# A nanobody against a deoxynucleoside kinase from Caligidae

The surface this nanobody covers lies near the C-terminal end of the kinase, where an exposed β-strand runs between helices. Valines and aromatic side chains make a hydrophobic patch, with acidic and basic residues around its rim. The target sequence may represent just one domain of the enzyme.

Target: MLLTNTLIRRAVRFRMQTIVDHCRQLHQGDKSARPKRPYTIVVEGNIGAGKTTFLQDIKELSPPGLIEVIEEPVDEWQAYKDKFNLMDMMYQDPKKWSFLFQVQVQLSMMKKYKTPYSRPIRIMERSLLSARFCFVENLYNNGFLEDAELHMLNDLYNFVIEHDCFICQTDLIVYLRTSPETAYQRMLQRSRSKAEKALPYNQFVQIHELHEDWLFRKTKFQPLSSRVVVIDGDEELEKMRLNYDEYQKVLLEDLPNL

Starting nanobody: QVQLQESGGGSVQAGGSLKLSCAASGRTDGIYAMGWFRQAPGQDREFVATITRGGTALYADSVKGRFTISRDNAKNTGYLQMNSLKPEDTAVYYCAADDIFYIGKSRYFDYWGQGTQVTVSS

Predicted structure:
């Protein structure tokens, strides 16, 4: 019997979910020996969903000393070793550069989790989860990753999760759920790089659908180890600022006296 | 895999009160959000209130100050206390639940009850 790409992808997804479940069980074991970490919120969403604006609003509207905001290290991806714009290279020739770029993404994001903390709450722009479940998955589905490259990225991801699951654990995922049309227009107006503006609309929509299947429909890469809150990202950005008190109540409910 | 059953509906005079209950059964361990919606004849279904497992409650503007949502996590039961009822509150009230919490213009839930009639007469 010949295995198809669909059957191979199903087997990889099943193994990933089993490891996530194992890390959840380890976290529930001996709580008295766990390292301290900040309460961790991750903001997820498509390119152009409004994540950066949402995070800047949190910085401006939150009391001093409460929340540390950690953005994606896009500048590092555009200036690797002060020489290489790996992000542009990947968008210009994804079959050649997608594996190298995704290794950089995973390493740089892991460094963000290990950053020493001084505030009780950490809010991050995306995570290792979205890197694997949305972006690596999309690149593989489009034929930009060889099977061996996907397996290596999976092994790297699983190694990181297995060795750092306390530090990498996310308490809350905020899905900034934005329609493809709204996100695409925002991306064209506010993109951090010209390479993202060249992203084919079809691939952009595919990345949206991977977020939907993961965080809204719950048909792929479930069950989640984290609580999920969905925020309507099609709302006007100024109205989102006016709703901050409502968001804060829900986002921080697990924390005493905030 | 979650079943929701409403109770406590009925008829009441304007200015009166009713308390609705919603019992959840089945695989209830994952329920994070519980909510109430209502639908009057010929109208779209309307959000009323929602509550997280941690007790954070949000309300539609039309019911703020009059309705109180609560839940008993040990009993897997949600409640809607409705005070100062008006004839325009007449509707079928639906309980809803989900393992995620949605904030925005649209509020989505995977699990729904069959509804209970509330009638407020003038």
């Amino acid at each position: 019997m010949l295995l198809t790409n669909t059957l191979i992808r199903r087997a990889v997804r099943f193994r990933m979910q089993t490891i996530v479940d194992h890390c959840r069980q380890l976290h529930q074991g001996d709580k008295s020996a766990r390292p301290k970490r900040p309460y961790t919120i991750v903001v997820e969403g498509n390119i152009g969903a409004g994540k950066t604006t949402f995070l800047q609003d949190i910085k401006e509207l939150s009391p001093p000393g409460l929340i540390e905001v950690i953005e994606e290290p896009v500048d590092e991806w555009q200036a690797y070793k002060d020489k290489f714009n790996l992000m542009d290279m990947m968008y210009q020739d994804p079959k050649k550069w997608s594996f190298l770029f995704q290794v950089q993404v995973q390493l740089s994001m892991m460094k963000k989790y290990k950053t020493p903390y001084s505030r009780p709450i950490r809010i991050m722009e995306r995570s290792l989860l979205s890197a694997r479940f949305c972006f690596v998955e999309n690149l593989y589905n489009n034929g930009f990753l060889e099977d061996a490259e996907l397996h290596m990225l999976n092994d790297l991801y699983n190694f990181v999760i297995e060795h750092d699951c306390f530090i990498c654990q996310t308490d809350l995922i905020v899905y900034l759920r934005t329609s493809p049309e709204t996100a695409y227009q925002r991306m064209l107006q506010r993109s951090r790089s010209k390479a993202e503006k060249a992203l084919p609309y079809n691939q952009f929509v595919q990345i949206h659908e991977l977020h939907e299947d993961w965080l809204f429909r719950k048909t792929k890469f479930q069950p989640l180890s984290s609580r999920v809150v969905v925020i309507d990202g099609d709302e006007e950005l100024e109205k989102m600022r006016l709703n901050y008190d409502e968001y804060q109540k829900v986002l921080l409910e697990d924390l005493p006296n905030l | 895999q979650v079943q929701l059953q409403e109770s406590g509906g009925g008829s009441v005079q304007a200015g009166g009160s009713l308390k609705l209950s919603c019992a959840a059964s089945g695989r209830t361990d994952g329920i994070y959000a519980m909510g109430w919606f209502r639908q009057a004849p010929g109208q779209d279904r309307e959000f009323v209130a929602t509550i997280t497992r941690g007790g954070t409650a949000l309300y539609a503007d039309s019911v703020k100050g009059r309705f109180t949502i609560s839940r008993d996590n040990a009993k897997n039961t949600g409640y809607l206390q409705m005070n100062s009822l008006k004839p325009e509150d007449t509707a079928v009230y639906y309980c809803a639940a989900d393992d995620i919490f949605y904030i925005g213009k649209s509020r989505y839930f995977d699990y729904w009850g069959q509804g209970t009639q509330v009638t407020v007469s003038s």

Residues are numbered sequentially along each chain, without an antibody numbering scheme. All structures and binding effects here come from computation rather than measurement, and may be mistaken.

At the start, the binder's CDR3 lies along the target strand, with F101 and I103 making backbone hydrogen bonds to target V230 and D232. Binder Y32, T52 and T56 all hydrogen bond to target E253. Each design makes one edit to the template, meaning the best design so far, and is compared with it.

## L58→Y

Binder L58, in CDR2, rests against E246 on a target helix. With L58→Y in place, the binder appears to match the template in predicted binding.

The tyrosine keeps that contact, reaches target V250 and hydrogen bonds to the E246 backbone. Elsewhere, binder Y32 loses a hydrogen bond to target R227. The added contacts bring no evident net benefit, and leucine stays.

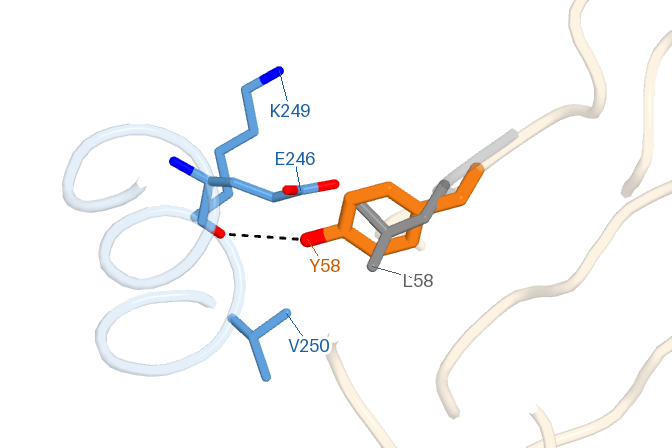
L58→Y near target E246, K249 and V250, with the old side chain in gray, the new one in orange and target residues in blue. Only one of the repeated predictions is pictured each time, with dashes for its possible hydrogen bonds; a bond that most other predictions lack is treated as absent in the text.

## T52→S

Binder T52, also in CDR2, lies against target E253 and hydrogen bonds to it. Probably, T52→S leaves the binder holding the target more tightly, according to the prediction.

Serine keeps the hydrogen bond with one methyl group less. Binder Y32 and F101 now touch target V229, and binder T56 bonds to the backbone of target K249, although Y32 loses its bond to R227. The smaller side chain may let the neighboring loops settle closer. S52 enters the template.

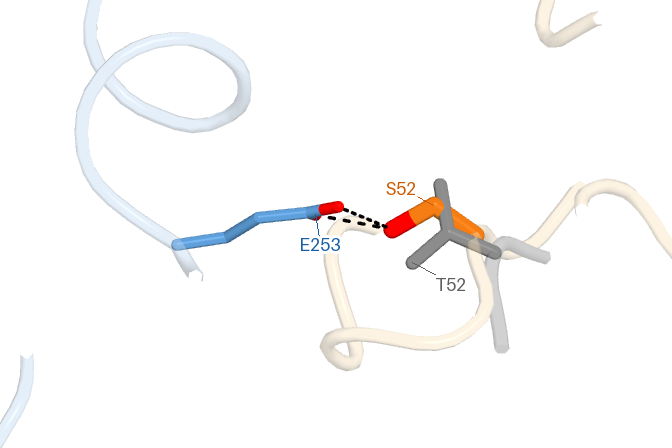
T52→S beside target E253.

## D99→E

In CDR3, binder D99 forms a salt bridge with K218 in a target loop. The edit is D99→E, and the predicted hold on the target is neither tighter nor looser.

Glutamate makes the same salt bridge. A flexible lysine can presumably accommodate either length of acid, so the template keeps D99.

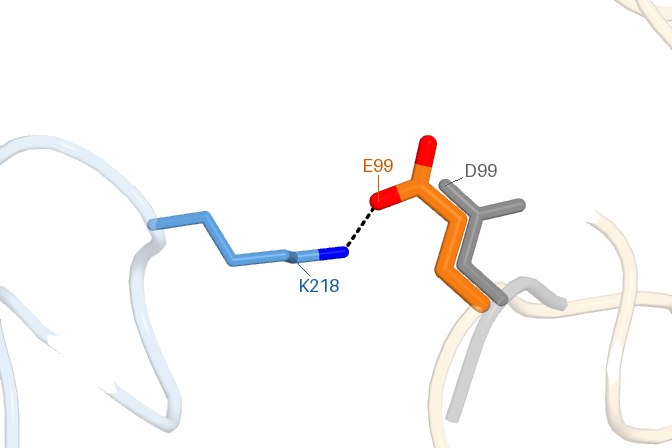
D99→E beside target K218.

## L58→Y with S52 present

Binder L58 still touches target E246 in the template that carries S52. When L58→Y is evaluated in this setting, the predicted effect on binding is neutral.

Tyrosine again contacts V250 and bonds to the E246 backbone. Binder G54 gains a backbone hydrogen bond to target E253, while Y32 loses its bond to E253 and F101 its contact with V229. These gains and losses may cancel. L58 remains.

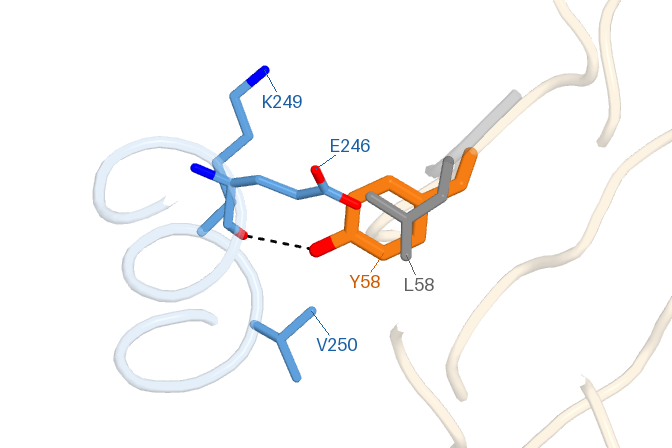
L58→Y on the S52 template, with target E246, K249 and V250.

## R107→Y

Binder R107 sits in CDR3 and has no lasting contact with the target. Compared with the template, the R107→Y variant is predicted to bind better.

The tyrosine makes no steady contact either, so the interface does not explain the gain. An effect on loop shape or overall charge is possible but speculative. Y107 is carried forward.

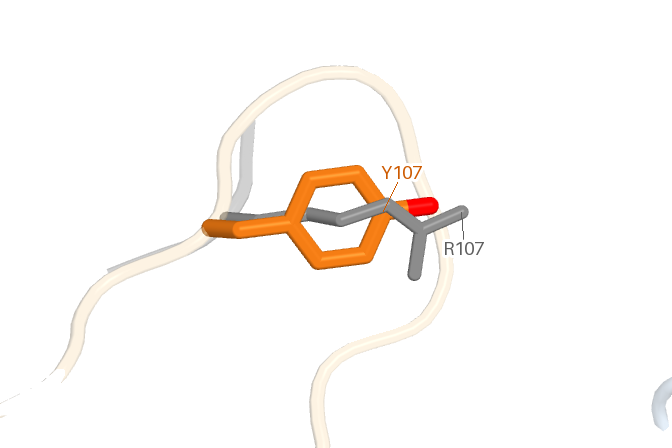
R107→Y, with no target residue near enough to be drawn.

## Y32→H

Binder Y32, in CDR1, lies across target strand residues R227, V228 and V229 and hydrogen bonds to E253. With Y32→H, the modelled hold on the target loosens.

Histidine hydrogen bonds to R227, E253 and the V228 backbone, but of the three strand residues it leans only on R227. The larger tyrosine ring probably covers the hydrophobic patch better, and extra polar bonds need not compensate, since they replace bonds to water. Y32 stays.

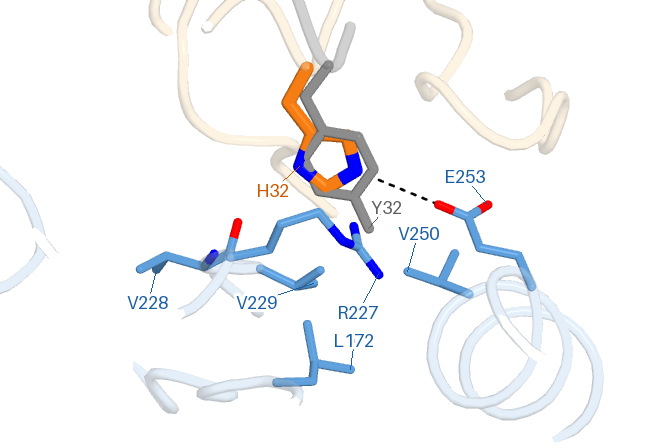
Y32→H among target L172, R227, V228, V229, V250 and E253.

## R53→W

Binder R53, in CDR2, does not consistently touch the target. With R53→W in place, the binder is predicted to outbind the template.

The tryptophan settles against target R227, and binder Y32 gains a contact with target L172. A broad aromatic ring is a good partner for arginine, and the edit also removes a positive charge from that neighborhood. Either could contribute. W53 joins the template.

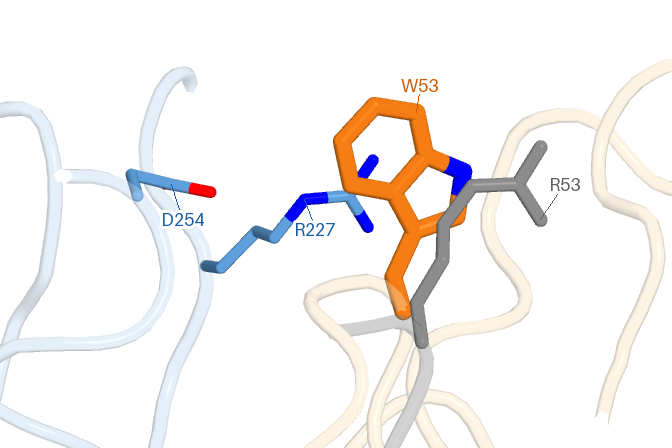
R53→W with target R227 and D254.

## I31→Y

Binder I31, in CDR1, likewise has no stable partner on the target. I31→Y probably leaves the binder less tightly bound, by the computed comparison.

The tyrosine reaches target R227, while binder D99 loses its salt bridge to K218. With Y32 and W53 already against R227, a third ring may crowd the site and disturb the adjacent CDR3. The template retains I31.

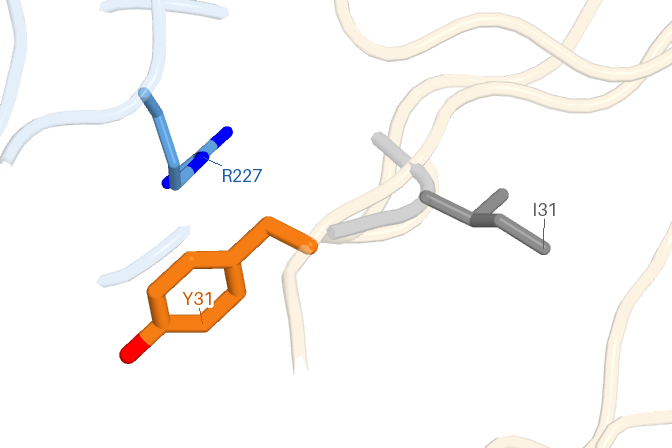
I31→Y near target R227, with the old binder laid onto the new pose.

## D99→E with Y107 and W53 present

In the current template, binder D99 both touches target K218 and pairs with its charge. The edit is again D99→E, and the expected hold is no tighter and no looser.

This time the glutamate only grazes target K218, L224 and V228. Losing the salt bridge without an evident cost suggests that it contributes little, and that its loss alone may not explain the I31→Y result. D99 stays.

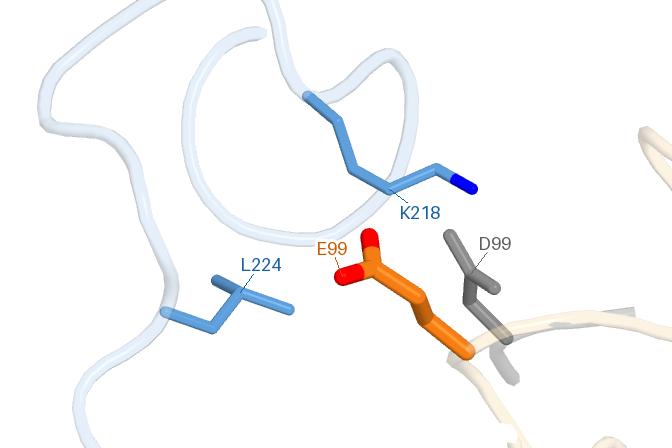
D99→E with target K218 and L224.

## F101→V

Binder F101, in CDR3, makes backbone hydrogen bonds with target V228 and V230, and its ring lies against V229 and V250. Evaluated for its effect on binding, F101→V is predicted to be strongly unfavorable.

The variant cannot be placed reliably on the target, so its contacts are unknown. Valine has the same backbone groups but is probably too short to span the space between target strand and helix. The ring may be what steadies the strand pairing. F101 is kept.

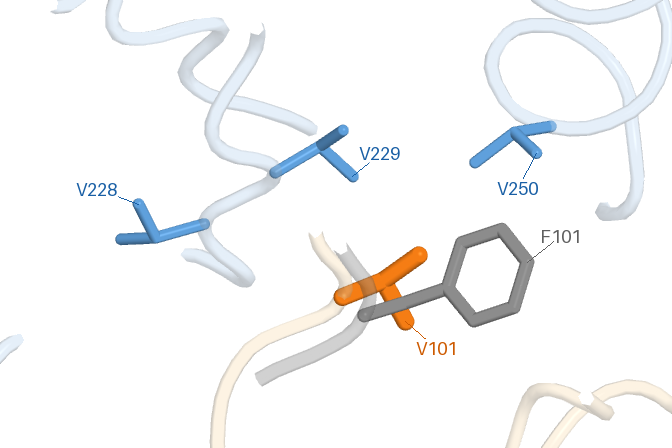
F101→V with target V228, V229 and V250.

## S106→T

Binder S106 is a CDR3 residue with no persistent target contact. Set against the template, the S106→T variant is judged equivalent in predicted binding.

Threonine also stays clear of the target, so its extra methyl group apparently has nothing to act on. S106 remains.

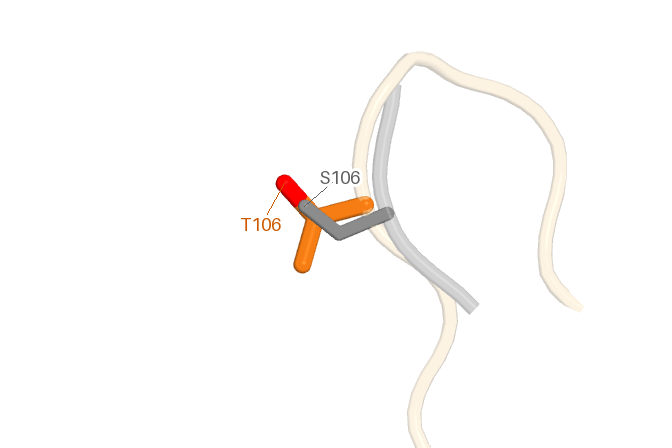
S106→T, with no target residue within drawing range.

## I100→R

Binder I100, in CDR3, nestles against target K218, V228 and V230. With I100→R, the predicted hold on the target is essentially unchanged.

Arginine still touches K218 and V228 and adds a hydrogen bond to the backbone of target F216. However, it gives up V230 and brings a positive charge close to K218. The trade plausibly evens out, and I100 stays.

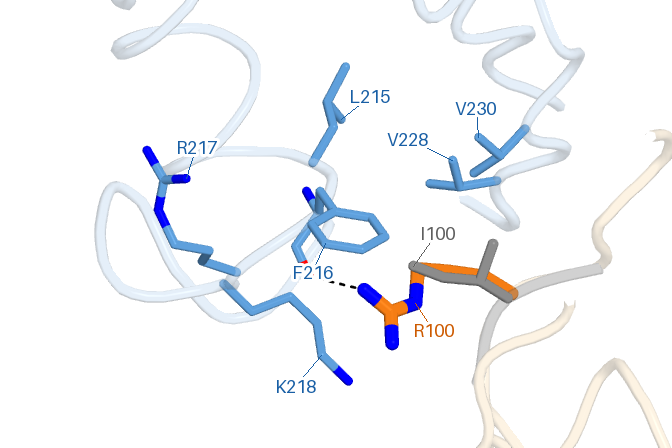
I100→R among target L215, F216, R217, K218, V228 and V230.

## K105→S

Binder K105, in CDR3, just brushes target D232 and E235. With K105→S in place, the modelled binder appears to bind about as well as the template.

Serine hydrogen bonds to D232. An exposed bond at the edge of the interface may be worth no more than the lysine's loose attraction to the two acids. K105 is retained.

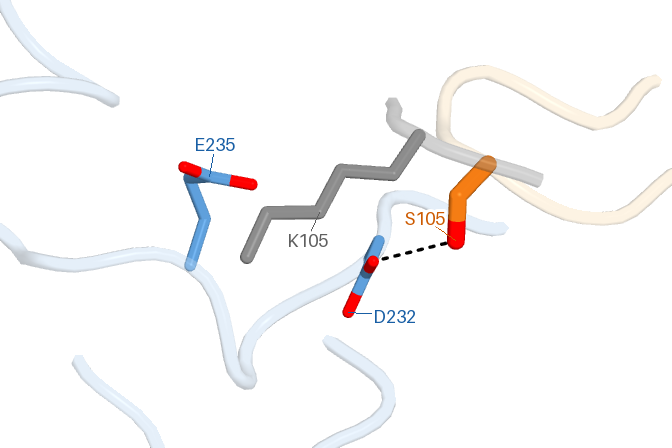
K105→S near target D232 and E235.

## L58→D

Binder L58 continues to lie against target E246. L58→D is expected to leave the binder holding the target far less tightly.

The aspartate puts a negative charge beside E246. Binder I103 picks up a contact with that glutamate, evidently too little to compensate. Since uncharged leucine and tyrosine perform alike here, repulsion is the likely cause, perhaps together with lost nonpolar contact. L58 stays.

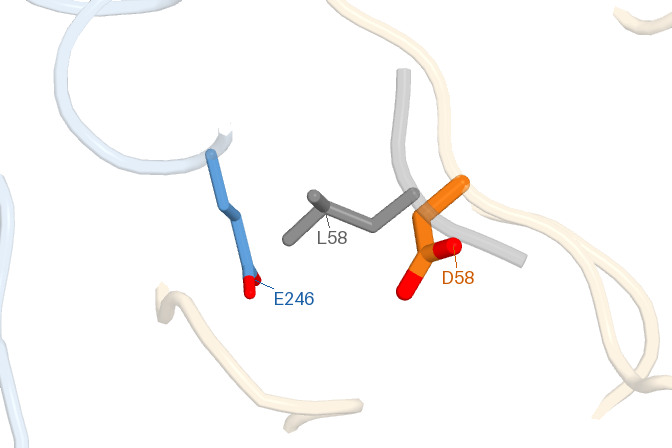
L58→D beside target E246.

## The resulting design and what this surface favors

The best design overall carries T52→S, R107→Y and R53→W. It is predicted to bind far better than the starting nanobody, and its interface is modelled with confidence.

Final nanobody: QVQLQESGGGSVQAGGSLKLSCAASGRTDGIYAMGWFRQAPGQDREFVATISWGGTALYADSVKGRFTISRDNAKNTGYLQMNSLKPEDTAVYYCAADDIFYIGKSYYFDYWGQGTQVTVSS

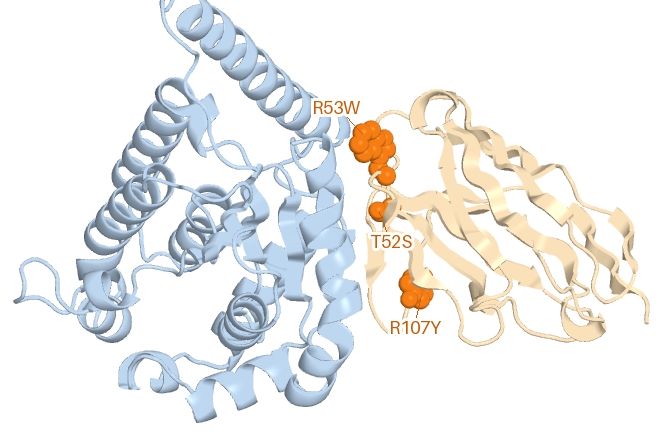
The whole final complex, with the target in pale blue, the binder in pale orange and side chains that differ from the start as orange spheres.

The predictions favor a CDR3 that pairs with the target strand at V228, V230 and D232 through the backbones of binder F101 and I103. Position 101 appears to need a large hydrophobic side chain against target V229 and V250. Binder I103 fills in beside target I231 and Y247, and Y102 and Y108 cover target F216, though these three positions are untested by edits.

Around that core, the models prefer tyrosine at binder position 32, tryptophan at 53 against target R227, and a small hydroxyl side chain at 52, which shares target E253 with Y32 and T56. Tyrosine at 107 is favored for reasons the contacts do not reveal. Positions 99, 100, 105 and 106 tolerate the substitutions tried, and 58 accepts leucine or tyrosine.

The predictions argue against shrinking the rings at 101 or 32, adding another ring at 31 alongside W53, and placing an acid at 58 next to target E246.